The surface this nanobody covers on its target, a WYL domain-containing protein, is a patch of strands bearing leucine and isoleucine side chains, with polar groups around its rim. Every structure and binding outcome here is computed, and none is measured.

Target: MKGLLLRTAITGERLEMIYLSAKGDITQRIIKVERIGEESFRAYCYTRKQSRTFKIDNILSIAPLKKRYNQGA

Starting nanobody: EVQLVESGGGLVQPGGSLRLSCAASGFTDPVIFEAWYRQAPGKGRELVAGITSFGILYYADSVKGRFTISRDNAKNTLYLQMNSLRPEDTAVYYCAAFSVDSYTGRLLSHWGQGTLVTVSS

Folding the sequences together gives this model.
């Protein structure tokens, strides 16, 4: 998981993340990772159009956005 | 078809214990989070405890040290052991499972019908 965050922080590749909030809500977000800390990371959230800090342990699922089946070659 | 069936709720005195069970069936997509939520009268639904697919456990502050979430993979069953119960724990308890649609990548949520826990002297 940290490897994917580090790689995409460099490449700028967008990720689709499912995240558990502190309130217990589960959200699905499109993000671009900006920087990585020890237990947290900062990313721009395209869904909210703002950057915020996320806890790495609260990631429920994360993958590159280009997994869409309708993507061209 | 996904089904979640809770059991184990009931009436118990303060300080007592209950064990909730959630039998799961019918999943065709990977499950990424399994949890117990509760809803007390006049309040919103809140996360009580959960397990991620990475094995990370979550507990609400109000239940830490008293409740234990666990899973029996062979039986596909999620448990909540509730000890040292208080009147404030009175609520309908819901089993929930969250998965990702393999085709679309969208979050899917599945909920049981709930089991009532009443803690009263």
């Amino acid at each position: 998981m940290k490897g994917l965050l580090l790689r995409t922080a460099i490449t700028g590749e967008r990720l689709e993340m499912i995240y558990l909030s502190a309130k217990g809500d589960i959200t699905q977000r499109i993000i671009k990772v900006e920087r990585i800390g020890e237990e947290s990371f900062r990313a721009y959230c395209y869904t909210r159009k703002q950057s915020r800090t996320f806890k790495i342990d609260n990631i429920l699922s994360i993958a590159p956005l280009k997994k869409r089946y309708n993507q061209g070659a | 078809e996904v089904q979640l069936v809770e059991s184990g709720g009931g009436l118990v005195q303060p300080g007592g214990s209950l064990r909730l069970s959630c039998a799961a069936s019918g999943f065709t997509d990977p499950v990424i989070f399994e949890a117990w939520y509760r809803q007390a009268p006049g309040k919103g639904r809140e996360l009580v405890a959960g397990i991620t697919s990475f094995g990370i456990l979550y507990y609400a502050d109000s239940v830490k040290g008293r409740f234990t979430i666990s899973r029996d993979n062979a039986k596909n069953t999620l448990y909540l052991q509730m000890n040292s119960l208080r009147p404030e724990d009175t609520a309908v308890y819901y089993c929930a499972a969250f998965s990702v649609d393999s085709y679309t990548g969208r979050l899917l949520s599945h909920w049981g019908q709930g089991t009532l826990v009443t803690v009263s002297s």

Numbering runs sequentially along each chain. The binder's Ile32, Phe33, Phe98 and Leu107 cover the target's Ile18, Leu20, Ile26 and Leu60, while its CDR2 loop reaches target Asp57 and Asn58. Each round makes replacements in the template, the best binder so far.

Round 1. Serine 102 in CDR3 has no lasting target contact. Does changing it to threonine tighten predicted binding?

Result: No, it is essentially unchanged. Threonine finds no partner either, and serine stays.

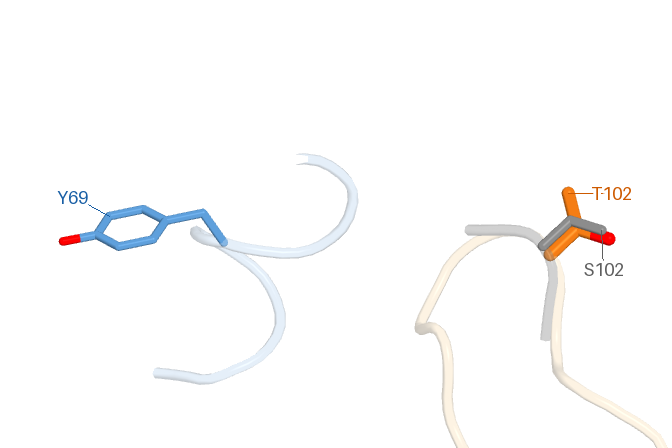
Serine 102 to threonine near target Tyr69, with the old side chain gray, the new one orange and the target blue. Here and below, any dashes link polar atoms that lie close in one sampled model; the text follows the consensus of the predictions, so the two can differ.

Round 2. Binder Phe33 in CDR1 rests on target Leu20, Ile26 and Leu60; binder Ser53 and Tyr103 graze target Leu60 and Tyr69, respectively. Do phenylalanine 33 to alanine, serine 53 to glycine and tyrosine 103 to phenylalanine together hurt or help?

Result: They hurt predicted binding badly and are dropped. No reliable bound arrangement emerges. Losing the Phe33 ring is a plausible cause, though not isolated here.

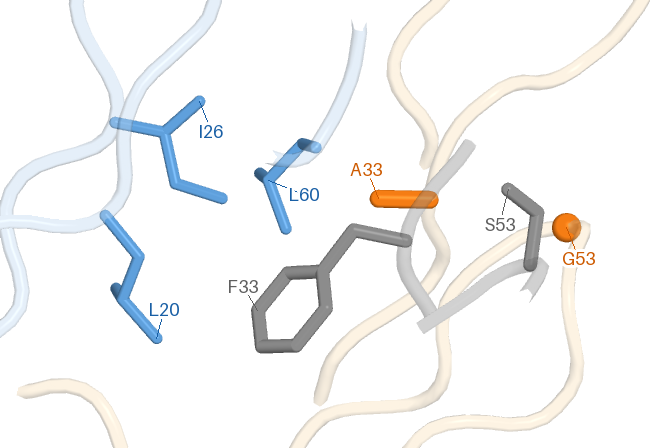
Phenylalanine 33 to alanine and serine 53 to glycine, with target Leu20, Ile26 and Leu60.

Round 3. What does tyrosine 103 to leucine do, where the ring only brushes target Tyr69?

Result: Nothing notable; modelled binding holds steady. Leucine makes no stable contact, suggesting the original touch matters little. Tyrosine stays.

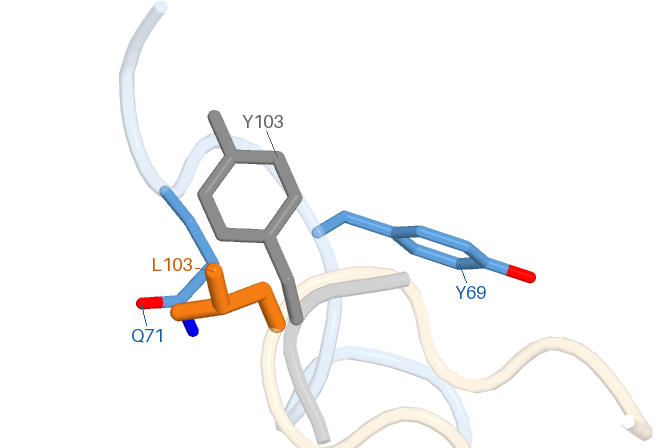
Tyrosine 103 to leucine, with target Tyr69 and Gln71.

Round 4. Binder Val100 in CDR3 just reaches target Ile18 and Ser61. Does valine 100 to tyrosine reduce affinity?

Result: No, predicted affinity increases, and this becomes the template. The ring lies against target Ile18 and hydrogen-bonds through its hydroxyl to Glu16. That apparently outweighs a lost backbone hydrogen bond between binder Leu107 and target Gln28.

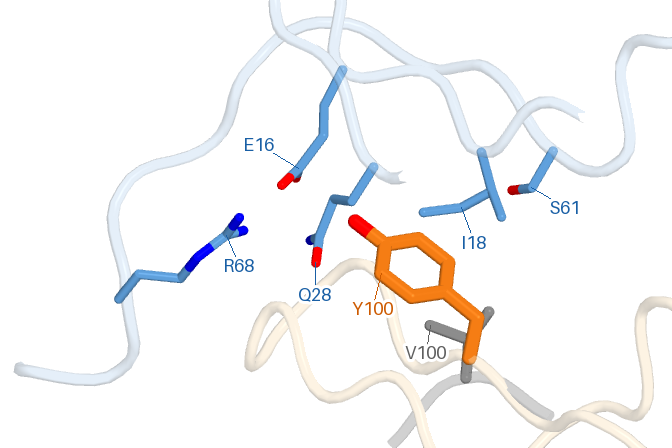
Valine 100 to tyrosine, with target Glu16, Ile18 and Gln28.

Round 5. Should tyrosine 100 to glutamate, replacing the partner of target Glu16 and Ile18, leave binding intact or change it?

Result: The prediction changes for the worse, so tyrosine stays. Glutamate touches target Ile18 and hydrogen-bonds to Ser61, and binder Leu107 regains its bond. However, the link to target Glu16 disappears, and the two acids may repel.

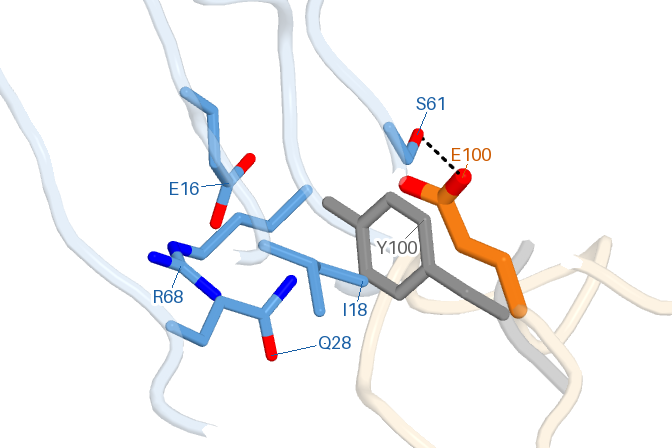
Tyrosine 100 to glutamate, with target Glu16, Ile18 and Ser61.

Round 6. Binder Tyr58 leans on target Leu20, binder Tyr100 engages target Glu16 and Ile18, and binder Thr104 skims target Arg68. Do tyrosine 58 to tryptophan, tyrosine 100 to histidine and threonine 104 to leucine tighten binding?

Result: No, computed binding is weaker, and the template stands. Tryptophan touches target Leu20 and Gly24, leucine holds nothing steadily, and histidine keeps target Ile18 but misses Glu16. That missing hydrogen bond may contribute.

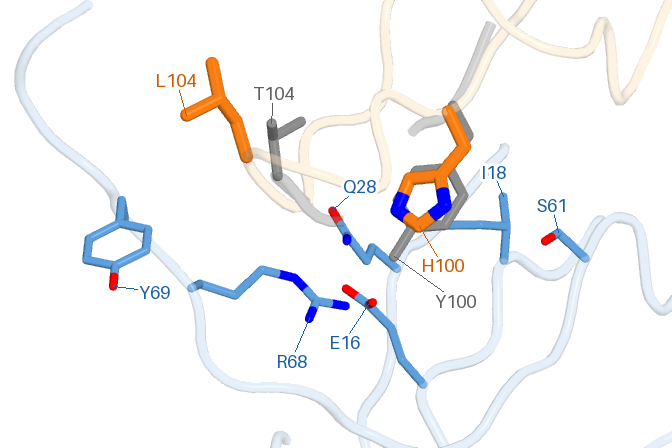
Tyrosine 100 to histidine and threonine 104 to leucine, with target Glu16, Ile18 and Arg68.

Round 7. The backbone of binder Gly105 hydrogen-bonds to target Gln28. Does glycine 105 to arginine hurt or help?

Result: Neither, in the prediction, so glycine stays. Arginine keeps that bond and adds a salt bridge to target Glu16, perhaps offset by the cost of immobilizing and dehydrating a long, charged side chain.

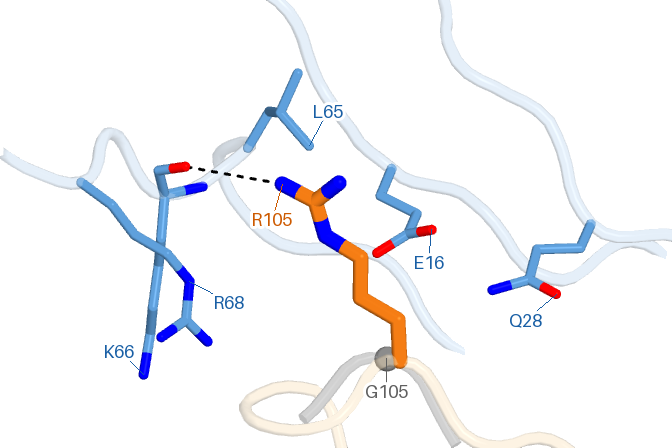
Glycine 105 to arginine, with target Glu16 and Gln28.

Round 8. What does phenylalanine 33 to valine do, where the ring meets target Leu20, Ile26 and Leu60?

Result: It greatly weakens predicted binding and is discarded. The binder has no dependable placement, probably because valine is too short to span these hydrophobic residues.

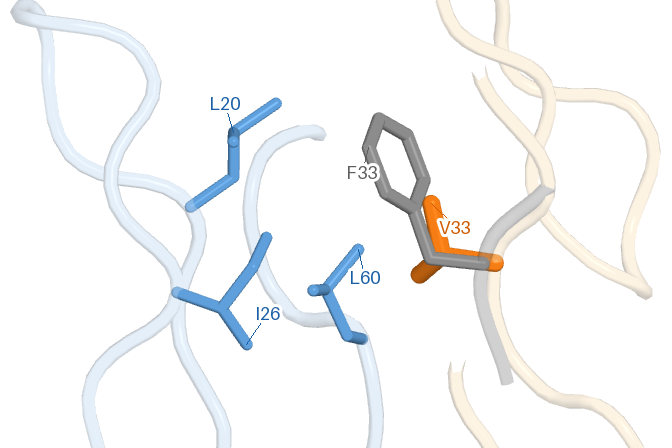
Phenylalanine 33 to valine, laid onto the earlier design's pose beside target Leu20, Ile26 and Leu60.

Round 9. Binder Ile56 in CDR2 sits against target Asp57. Does isoleucine 56 to leucine reduce affinity?

Result: No, modelled affinity seems steady. The similarly sized leucine makes the same contact, although binder Ile32 slips off target Leu60. Isoleucine stays.

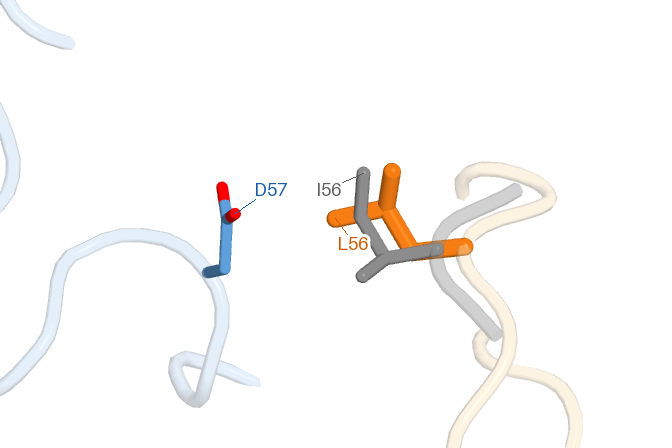
Isoleucine 56 to leucine, with target Asp57.

Round 10. Binder Tyr58 in CDR2 rests on target Leu20. Should tyrosine 58 to histidine leave binding intact or change it?

Result: Predicted binding changes for the better, and histidine joins the template. It keeps target Leu20, touches Asn58 and hydrogen-bonds to the Asp57 backbone. The smaller ring may fit this polar edge more comfortably, although tyrosine makes similar contacts in the starting design.

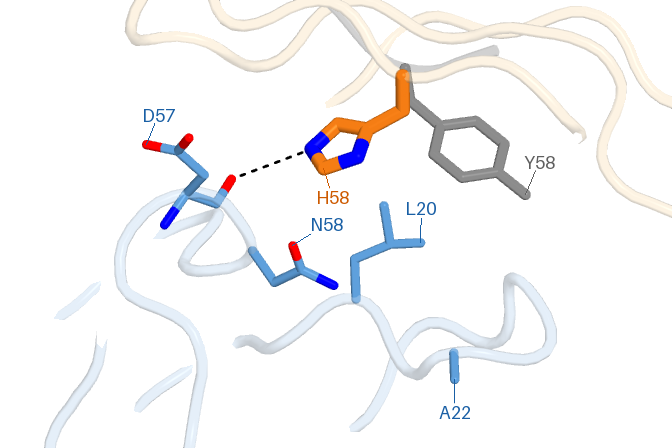
Tyrosine 58 to histidine, with target Leu20, Asp57 and Asn58.

Round 11. Binder Ser53 in CDR2 now hydrogen-bonds to the backbone of target Leu60. Does serine 53 to alanine tighten binding?

Result: No, computed binding is about the same, and the template keeps serine. The bond vanishes, as does binder Phe54's contact with target Ile59, so both appear dispensable.

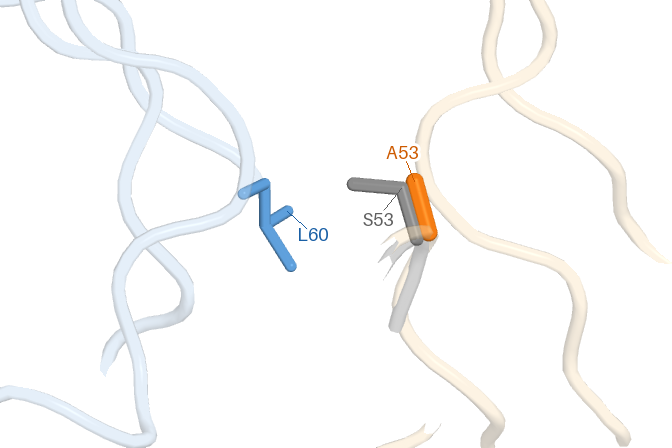
Serine 53 to alanine, with target Leu60.

Round 12. Binder Ile32 touches target Ile18, Leu60 and Ser61; binder His58 engages target Leu20, Asp57 and Asn58; binder Gly105 bonds to target Gln28. Do isoleucine 32 to phenylalanine, histidine 58 to asparagine and glycine 105 to glutamine hurt or help?

Result: They hurt predicted binding severely and are dropped. On the target, phenylalanine loses Ser61, asparagine keeps only Leu20, and glutamine merely grazes Gln28 and Tyr69. Binder Phe33, Ser53 and Phe54 also lose contacts, suggesting a broad disturbance that cannot be assigned to one replacement.

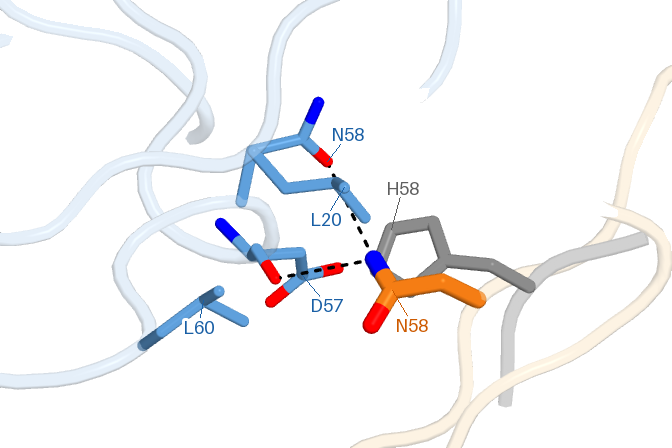
Histidine 58 to asparagine, with target Leu20, Asp57 and Asn58.

Round 13. Binder Thr52 lies against target Leu60, and the backbones of binder Ser102 and Thr104 hydrogen-bond to target Arg68. What do threonine 52 to aspartate, serine 102 to arginine and threonine 104 to valine do?

Result: Predicted binding holds steady, and the template is unchanged. Arginine preserves its backbone bond, while aspartate and valine make only glancing contacts. A new hydrogen bond from binder Tyr100 to target Gln28 may help balance losses here and at binder Ile32, Ser53 and Phe54.

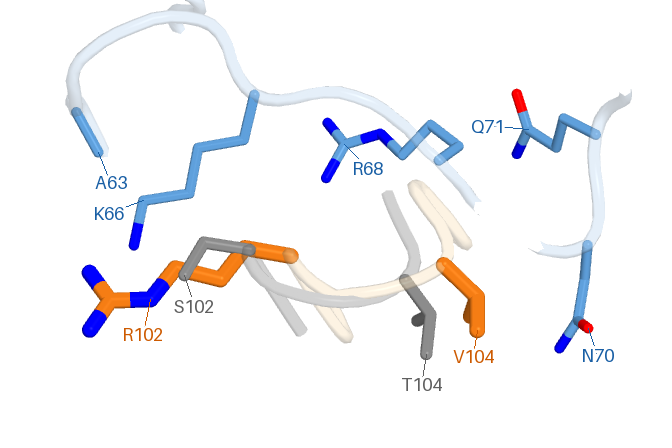
Serine 102 to arginine and threonine 104 to valine, with target Arg68 and Asn70.

Round 14. Binder Phe33 covers target Leu20, Ile26 and Leu60; binder Ser53 bonds to target Leu60; binder Tyr100 now engages target Glu16, Ile18, Ser61 and Arg68. Do phenylalanine 33 to methionine, serine 53 to alanine and tyrosine 100 to valine reduce affinity?

Result: Yes, computed affinity falls, and the set is rejected. Methionine keeps the ring's partners, but alanine and valine lose their predecessors' hydrogen bonds. Rounds 4 and 11 point toward valine more than alanine, though methionine may share responsibility.

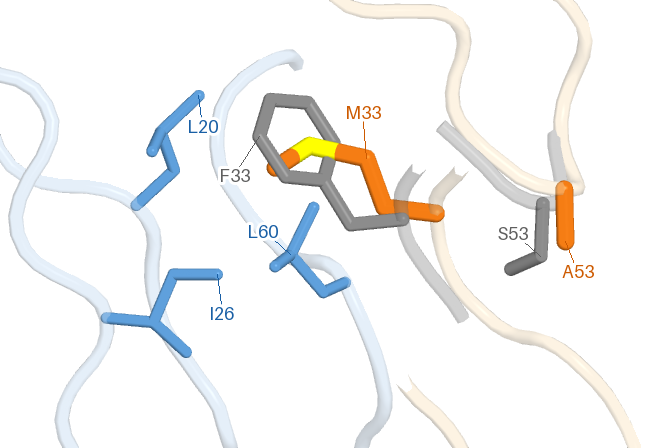
Phenylalanine 33 to methionine and serine 53 to alanine, with target Leu20, Ile26 and Leu60.

Round 15. Binder Ser53 and Ser102 hydrogen-bond to target Leu60 and Arg68, respectively, while binder Ser99 has no regular target partner. Should serine 53 to alanine, serine 99 to threonine and serine 102 to tyrosine leave binding intact or change it?

Result: Predicted binding improves, and all three enter the template. Tyrosine keeps the backbone bond to target Arg68, lies across Ala63 and Lys66, and hydrogen-bonds to the Pro64 backbone. Binder Tyr103 also settles against target Lys66. Alanine and threonine make no lasting contact, so tyrosine is the likeliest contributor, though untested alone.

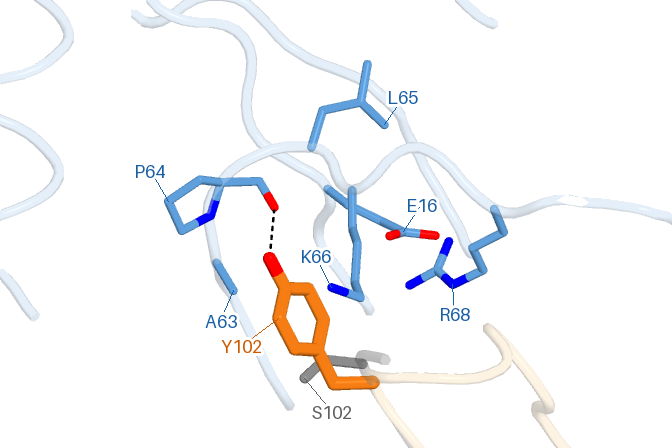
Serine 102 to tyrosine, with target Ala63, Pro64, Lys66 and Arg68.

Round 16. Binder Phe33 still spans target Leu20, Ile26 and Leu60. Does phenylalanine 33 to isoleucine tighten binding?

Result: No, modelled binding is far weaker, so phenylalanine stays. Isoleucine misses target Leu20, binder Thr52 loses target Leu60, and binder Phe54 loses target Met1 and Leu60. Hydrophobicity without the ring's reach seems insufficient.

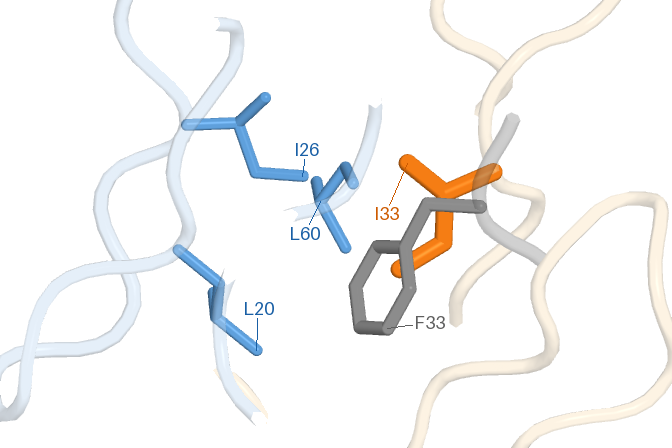
Phenylalanine 33 to isoleucine, with target Leu20, Ile26 and Leu60.

The best design overall comes from round 15 and carries serine 53 to alanine, tyrosine 58 to histidine, serine 99 to threonine, valine 100 to tyrosine and serine 102 to tyrosine. It is predicted to bind far better than the start, with a confidently modelled interface.

Final nanobody: EVQLVESGGGLVQPGGSLRLSCAASGFTDPVIFEAWYRQAPGKGRELVAGITAFGILHYADSVKGRFTISRDNAKNTLYLQMNSLRPEDTAVYYCAAFTYDYYTGRLLSHWGQGTLVTVSS

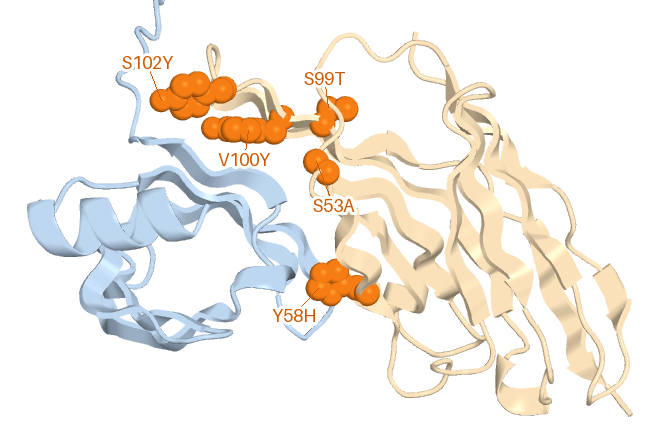
The whole final complex, with the target pale blue, the binder pale orange and side chains that differ from the start as orange spheres.

What does this target want from a binder? The predictions favor a hydrophobic center built on binder Phe33, accompanied by Ile32, Leu47, Phe98 and Leu107. Around it they favor rings that both pack and hydrogen-bond: histidine at 58 beside target Asp57, tyrosine at 100 reaching target Glu16 and Ile18, and probably tyrosine at 102 along target Ala63 to Arg68. They tolerate the single replacements tried at binder positions 53, 56, 103 and 105, where even an added salt bridge brings no clear gain. They argue against smaller, branched side chains at 33, and against valine or glutamate at 100.